Engineer: This site on chorismate mutase from Methanobacteriaceae is largely helical, with hydrophobic side chains set among acids, lysines and neutral polar groups. How does an antibody Fv cover the former while satisfying the latter?

The target is: MEHQSLNKERFKDLENSKKILEDSRREIDQIDSELIDLIQKRTSLAKDIVMAKIALDMDIYDESREKLIYEKIIKIANDKDLNENIRNSIIEIVNILTSLSKSEQKKIIDKNL

The starting Fv is: VH: QVQLQQSGPRLVRPSQTLSLTCAISGDSISSSISIWSWIRQSPSRGLEWLGRTSYQYRWDNEYAVSVKSRITVNPDTSRNQFTLQLNSVTPEDTALYYCARSNQGLFPGMFDYWGQGTLVTVSS VL: QSALTQPASVSGSPGQSITISCTGTSSDVRSLDGATWYQQHPDKAPKVLLYYADRRPSGVSSRFSGSKSGNTASLTISGLQAEDQADYHCSSRASNDIWVFGGGTKLTVL

In silico complex, binder last:
């Protein structure tokens, strides 16, 4: 009786653990889809940004804007009490996104001007 | 952790080509967020940025006006390194040469990792 | 012929504060929001002290501070110590993908 009861309880625990794992994976898949959409939207602004910069006679590289982006990220991380690992990861992600935007702006310039 | 290891000859005769190599560990030469530069230092001119290579959708190079006619910076993806070639050297090219990394995204003016330096003498 | 001008030398006594200036002298250096300061001891590569004019990397003493006003960036060293005796360089990006350095400042601690 005890051994059979323990096995049934363990099976229940295993089924609940499997459900939690599967539900968590579905939520992550949805989050990843949303992240990709946001990255695409952010990157798609490169055309409007570069065309505006050309009209204003500005360089692609804008140190004041880059400093502002950095400061905004630090402020958000501090306001949310993010630990150092998460903060550093977010800075790295934003760094990649900023570089991607510059690359797309450069492509547009190379093609059309 | 990123490390830059320099190699190359320390004595070059006038009119020859100065060639130096910078080997990278802890990062990739083709990283879309990294810029790979050569910088030199002499008593008369201080620190002087010479040129760089970087990769995004294509390899892109830029050089200081003072050396643009004589310089080439080449990536080598198979060895994870990049080289400096400076043609037609004169004694004014005698300097301590550094390779260094900076960033394409945020921090573009910050050289955060430097090689150990190579003192190159141009003399007959 | 540097687009960034620094004093050639400064000196101070232990415990004092000193300030080193870095002034853009070319129309290509319009803003020093991206100004970077390096410390260099003899026979060593430069080490970042400040970036974005006033931000300190982890591990850099709070005795080092920075500011900018217009086309001039400033490095201030408070509580001067013997090990602060070094060369100090500022740098910035000129237009496009070109980097420039100041001529450097030799700090002597008396």
């Amino acid at each position: 009786m005890e051994h059979q009861s323990l096995n049934k309880e363990r099976f229940k625990d295993l089924e609940n653990s499997k459900k939690i794992l599967e539900d968590s994976r579905r939520e992550i898949d949805q989050i990843d889809s949303e992240l990709i959409d946001l990255i695409q939207k952010r990157t798609s602004l490169a055309k409007d940004i570069v065309m505006a910069k050309i009209a204003l006679d500005m360089d692609i590289y804008d140190e004041s804007r880059e400093k502002l982006i950095y400061e905004k990220i630090i402020k958000i991380a501090n306001d949310k009490d993010l630990n150092e690992n998460i903060r550093n990861s977010i800075i790295e992600i934003v760094n990649i996104l900023t570089s991607l935007s510059k690359s797309e702006q450069k492509k547009i310039i190379d093609k059309n001007l | 952790q990123v490390q830059l290891q320099q190699s190359g000859p320390r004595l070059v005769r006038p009119s020859q080509t100065l060639s130096l190599t910078c080997a990278i560990s802890g990062d990739s030469i083709s990283s879309s967020i990294s810029i790979w530069s050569w910088i030199r230092q002499s008593p008369s001119r201080g620190l002087e940025w010479l040129g760089r290579t970087s990769y995004q959708y294509r390899w892109d190079n830029e050089y200081a006006v003072s050396v643009k006619s004589r310089i080439t910076v080449n990536p080598d993806t198979s060895r994870n390194q990049f080289t400096l070639q400076l043609n037609s050297v004169t004694p004014e090219d005698t300097a301590l040469y550094y390779c260094a990394r900076s960033n394409q995204g945020l921090f573009p003016g910050m050289f955060d990792y430097w090689g150990q330096g190579t003192l190159v003498t141009v003399s007959s | 012929q540097s687009a960034l001008t620094q004093p050639a030398s400064v000196s101070g006594s232990p415990g004092q504060s000193i300030t080193i200036s870095c002034t853009g002298t070319s129309s290509d250096v319009r803003s020093l929001d991206g100004a970077t300061w390096y410390q260099q001891h003899p026979d060593k590569a430069p080490k970042v002290l400040l970036y974005y004019a006033d931000r300190r990397p982890s591990g850099v003493s709070s005795r080092f501070s920075g500011s900018k006003s217009g086309n001039t960036a400033s490095l201030t060293i408070s509580g001067l110590q013997a090990e602060d005796q070094a060369d100090y360089h500022c740098s910035s990006r000129a237009s496009n993908d070109i980097w420039v350095f100041g001529g450097g400042t030799k700090l002597t601690v008396l």

Analyst: The structures and outcomes here all come from computation, not from an assay. Numbering is sequential along each chain, and each variant is built on and compared with the baseline, the best design so far.

Engineer: Is heavy-chain D60G + light-chain R30K + D97A an upgrade?

Analyst: No, it's a large predicted downgrade. In the baseline, heavy-chain D60 forms a salt bridge with target K106, while the light-chain pair makes little contact. Glycine cannot supply that charge, but the variant has no reliable placement, so the cause stays uncertain.

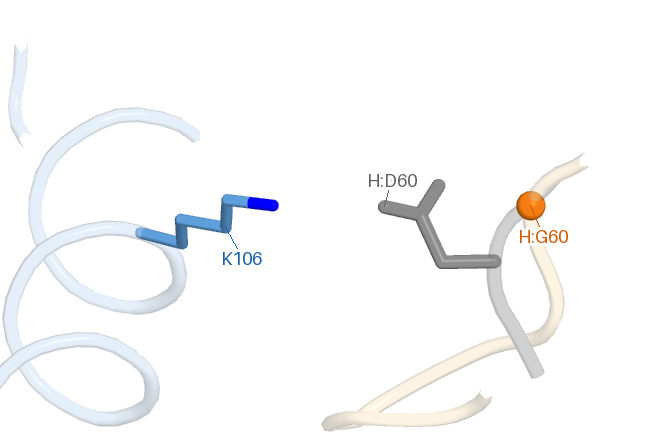
Heavy-chain D60G beside target K106, with the old side chain gray, the new orange and target residues blue. Throughout, dashed lines are the polar contacts of just the one model drawn; some don't hold up in repeat predictions, and the text doesn't count them.

Engineer: Is heavy-chain I33S a neutral change?

Analyst: No, it's predicted to be detrimental. This CDR-H1 isoleucine rests against target I96, whereas serine only grazes N95, I96 and S99. A small hydroxyl group probably makes a poor replacement for that hydrophobic contact.

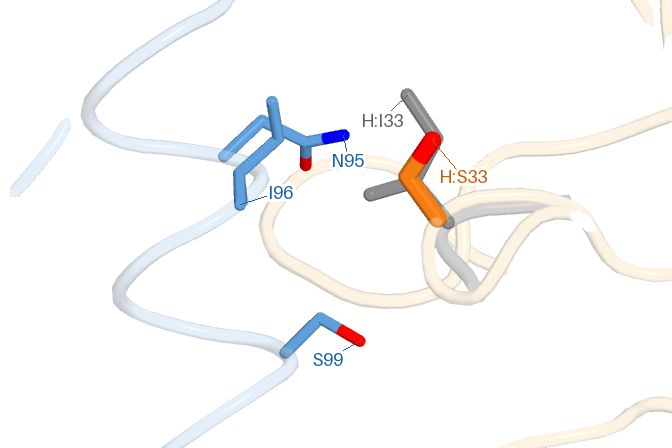
Heavy-chain I33S with target N95, I96 and S99.

Engineer: Does heavy-chain L106F + light-chain S31N + R55L make the binder stick better?

Analyst: No, predicted binding stays roughly where it was, so the baseline stands. In CDR-H3, phenylalanine keeps leucine's contacts and adds target Y70. Light-chain L55 lies against target K67 and Y70, and light-chain N31 has no lasting contact. Losses elsewhere, including heavy-chain F107 against target I91, may cancel the gains.

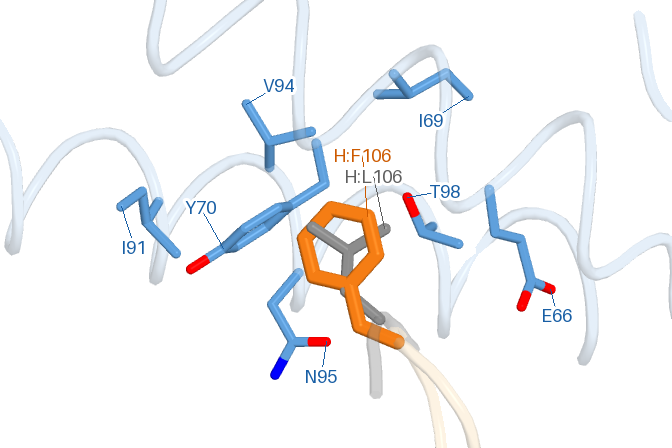
Heavy-chain L106F among target E66, I69, Y70, V94 and N95.

Engineer: Is light-chain D33H + N96I an upgrade over the baseline?

Analyst: No, it's a computed downgrade. In CDR-L1, histidine still touches target S64 but loses aspartate's hydrogen bond to it. The CDR-L3 isoleucine gains packing against target Y61. The missing bond may matter, though neither substitution appears alone.

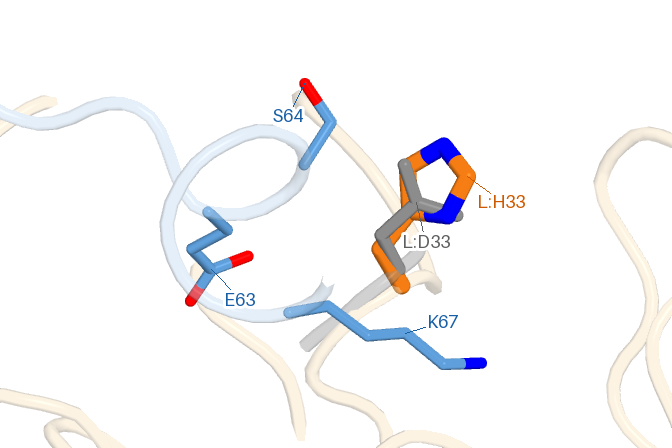
Light-chain D33H with target E63, S64 and K67.

Engineer: Is heavy-chain Y57L + light-chain G34R + N96Y neutral for binding?

Analyst: No, it's modelled as detrimental. Leucine gives up the CDR-H2 tyrosine's packing against target K107 and hydrogen bond to D110. Light-chain R34 forms salt bridges with target E63 and E66, and light-chain Y96 meets target Y61, but the binder shifts and loses CDR-H1 contacts with target I96 and S99. New salt bridges need not mean a better interface.

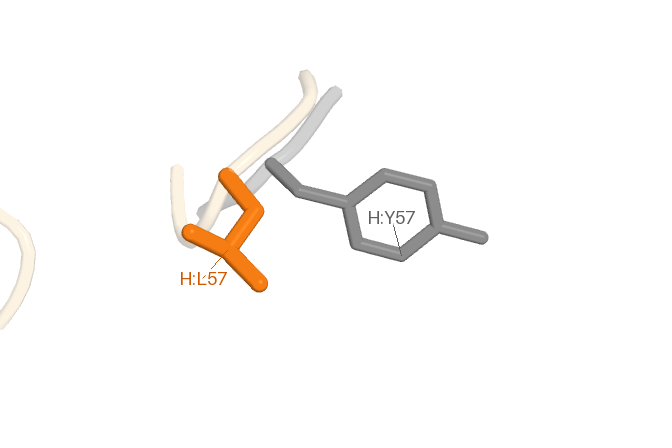
Heavy-chain Y57L, with the old binder laid onto the new pose and no target residue near enough to draw.

Engineer: Does heavy-chain I33Y + light-chain D33H + A53T improve binding?

Analyst: No, predicted binding is far worse. The substitutions replace isoleucine against target I96, aspartate bonded to target S64, and an alanine skimming target K67. All add bulk, so crowding is plausible, but there is no dependable pose to confirm it.

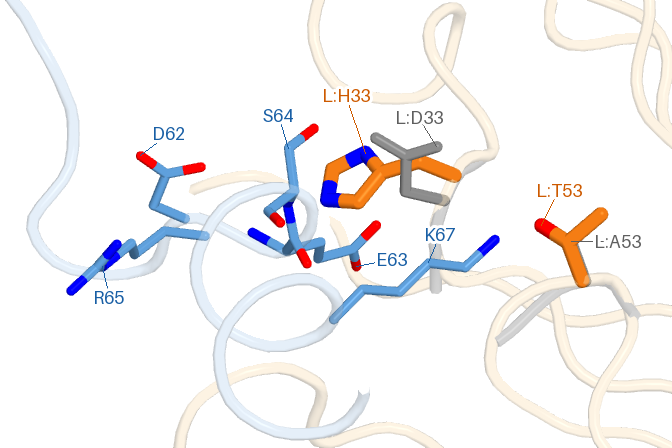
Light-chain D33H + A53T, laid onto the earlier pose, near target E63, S64 and K67.

Engineer: Is light-chain D33G + N96T an upgrade?

Analyst: No, it's a predicted downgrade. Glycine loses the hydrogen bond and packing with target S64, while threonine, like asparagine, only brushes target D59. Together with the histidine variants, this suggests that the aspartate's side chain matters.

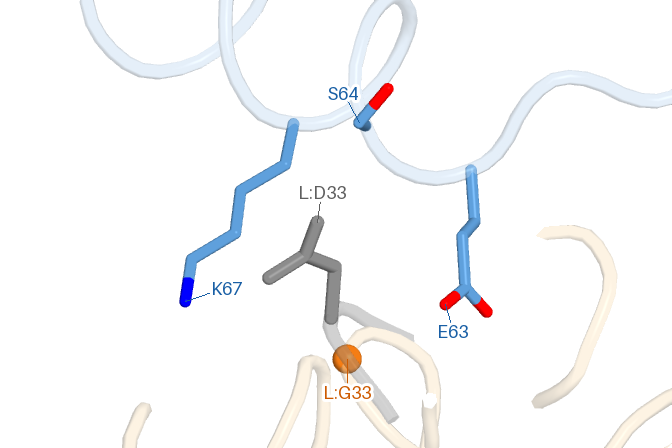
Light-chain D33G with target E63, S64 and K67.

Engineer: Is heavy-chain Y57R + light-chain R30N + G34S a neutral change?

Analyst: No, it's computed to be strongly detrimental. In the baseline, heavy-chain Y57 engages target K107 and D110, light-chain G34 bonds through its backbone to target E63, and light-chain R30 has no steady partner. Nearby target lysines might repel the new arginine, but the variant cannot be placed with confidence.

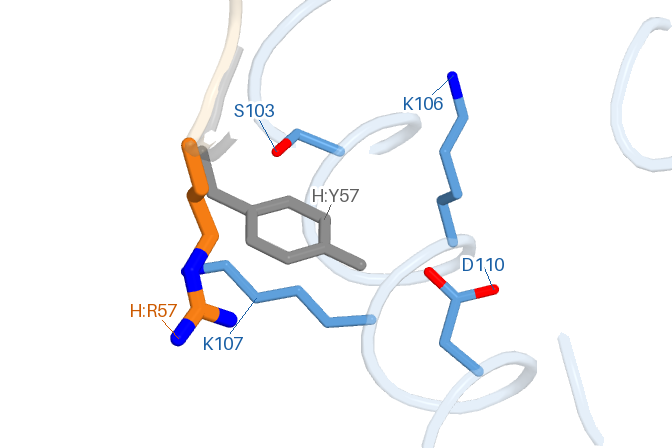
Heavy-chain Y57R, laid onto the earlier pose, near target S103, K106, K107 and D110.

Engineer: Does heavy-chain P108S make the binder stick better?

Analyst: Yes, it improves predicted binding and becomes the baseline. The CDR-H3 proline hardly reaches target E66. Serine hydrogen-bonds to it through both side chain and backbone, and sits against target Y61. Unlike proline, serine has a hydroxyl and a backbone NH to offer a carboxylate, which likely explains the gain.

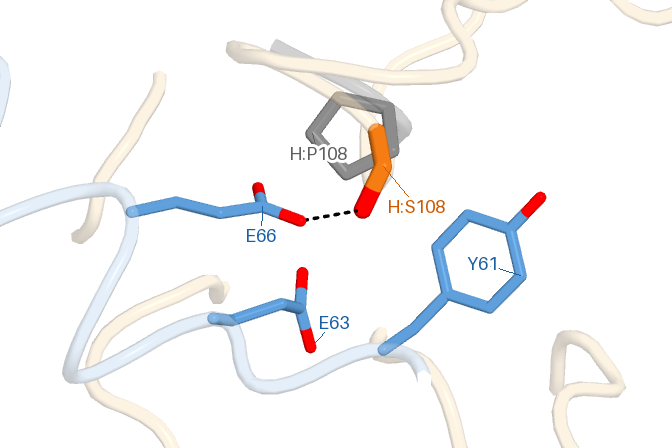
Heavy-chain P108S with target Y61, E63 and E66.

Engineer: Is heavy-chain L106D + light-chain N96S an upgrade over that baseline?

Analyst: No, it's a large predicted downgrade. The leucine nestles against target E66, I69 and N95, and the asparagine's backbone bonds to target D59. No reliable pose emerges for the variant. A carboxylate beside a hydrophobic side chain and a glutamate is probably costly, which fits phenylalanine being tolerated here.

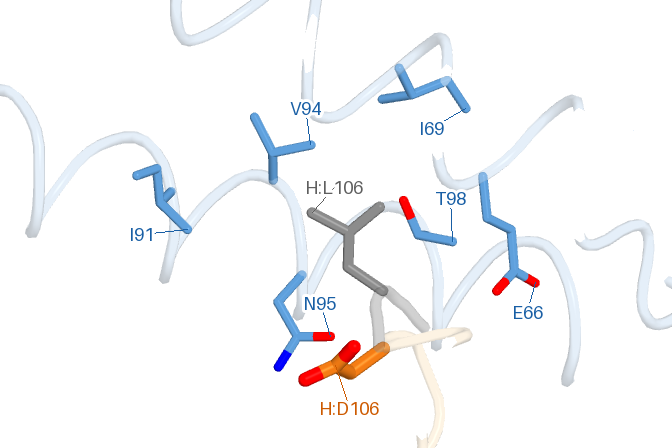
Heavy-chain L106D with target E66, I69, V94 and N95.

Engineer: Is heavy-chain I33V + light-chain L32G neutral for binding?

Analyst: No, it's predicted to be beneficial, and both carry forward. Valine keeps the hydrophobic contact with target I96 that serine loses. Glycine just reaches target E63, where leucine has no steady contact. Light-chain R30 gains a salt bridge with target E63, and heavy-chain F107 a backbone bond to target E66. Glycine may let CDR-L1 settle closer, but the credit cannot be divided.

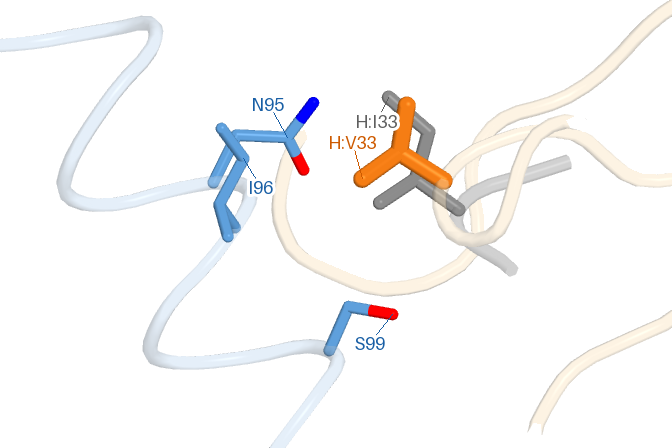
Heavy-chain I33V with target N95, I96 and S99.

Engineer: Does heavy-chain Q104N + G109S + light-chain N96H strengthen binding?

Analyst: Yes, computed binding improves, making this the baseline. The shorter CDR-H3 amide adds hydrogen bonds to the side chain and backbone of target S99, keeping its backbone bond to K102. Heavy-chain S109 only skims target Y61, and light-chain H96 preserves contacts with target D59 and I60. The new bonds are a plausible cause, though no variant isolates them.

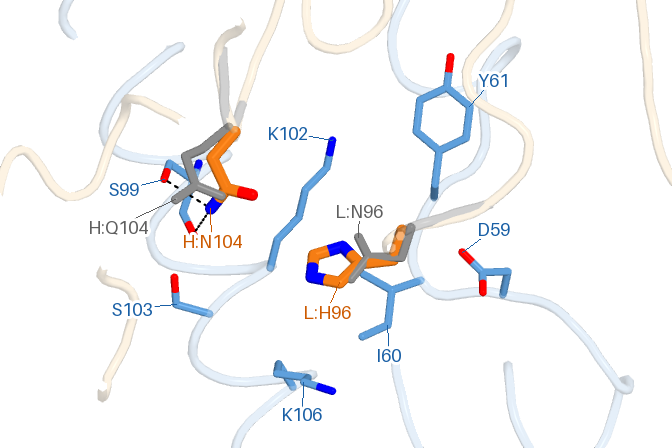
Light-chain N96H + heavy-chain Q104N with target D59, I60, S99 and K102.

Engineer: Is heavy-chain F107I + light-chain G32S an upgrade?

Analyst: No, it's a modelled downgrade. Isoleucine retains the contacts with target E66 and Y70 but no longer reaches I91. Serine, like glycine, only grazes target E63. The ring's reach probably helps, although losing glycine's flexibility could also contribute.

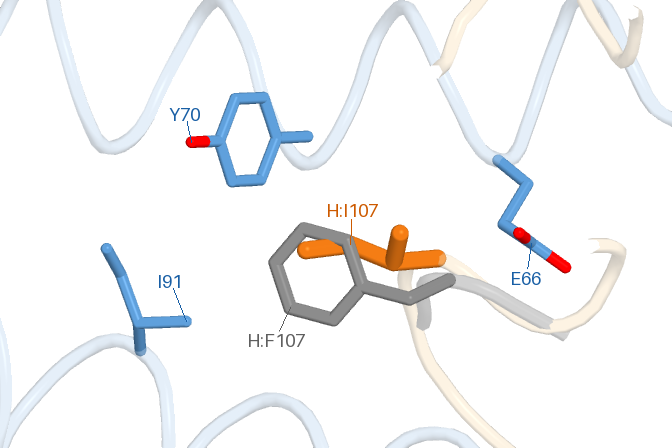
Heavy-chain F107I with target E66, Y70 and I91.

Engineer: Is heavy-chain Q56F + light-chain D33Q a neutral change?

Analyst: No, it's predicted to be detrimental. In CDR-H2, phenylalanine touches target S103 as glutamine does. Light-chain D33 by now hydrogen-bonds to target E63 and S64 and forms a salt bridge with K67, whereas its replacement merely rests against E63. Losing those polar contacts seems the likelier cause.

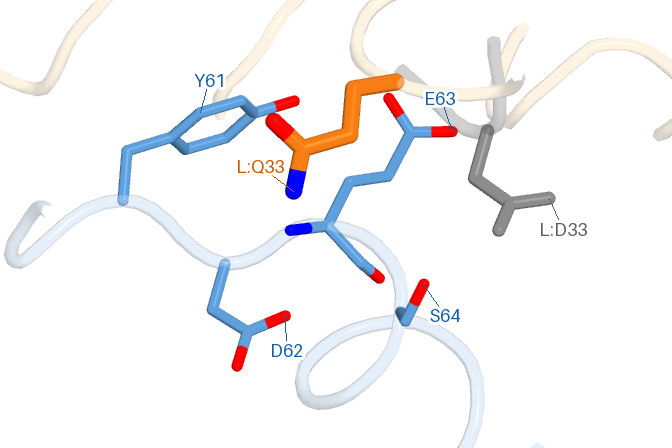
Light-chain D33Q, with the old binder laid onto the new pose, near target Y61, D62, E63 and S64.

Engineer: Which design is best overall?

Analyst: The one carrying heavy-chain I33V + Q104N + P108S + G109S and light-chain L32G + N96H. Its predicted binding is far better than the starting design's, and its interface is confidently modelled.

Its sequence is: VH: QVQLQQSGPRLVRPSQTLSLTCAISGDSISSSVSIWSWIRQSPSRGLEWLGRTSYQYRWDNEYAVSVKSRITVNPDTSRNQFTLQLNSVTPEDTALYYCARSNNGLFSSMFDYWGQGTLVTVSS VL: QSALTQPASVSGSPGQSITISCTGTSSDVRSGDGATWYQQHPDKAPKVLLYYADRRPSGVSSRFSGSKSGNTASLTISGLQAEDQADYHCSSRASHDIWVFGGGTKLTVL

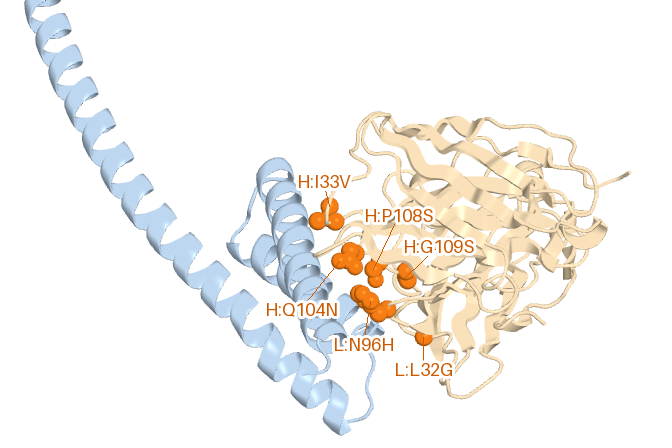
The final complex, with the target pale blue, the binder pale orange and side chains that differ from the start as orange spheres.

Engineer: What does this target want from a binder?

Analyst: The predictions favor a CDR-H3 that combines hydrophobic packing with short polar side chains. Heavy-chain L106 and F107 cover target I69, Y70, I91 and V94, while heavy-chain S108 and N104 hydrogen-bond to target E66 and S99 respectively. Only the serine's benefit is shown in isolation.

Around that core, they favor a branched aliphatic residue at heavy-chain 33 against target I96, tyrosine at heavy-chain 57 against target K107 and D110, and aspartate at light-chain 33 for target S64 and K67. Glycine may suit light-chain 32.

They disfavor serine at heavy-chain 33. Less certainly, since these substitutions come in combinations, they argue against an acid at heavy-chain 106, removing the rings at heavy-chain 57 or 107, and replacing light-chain D33.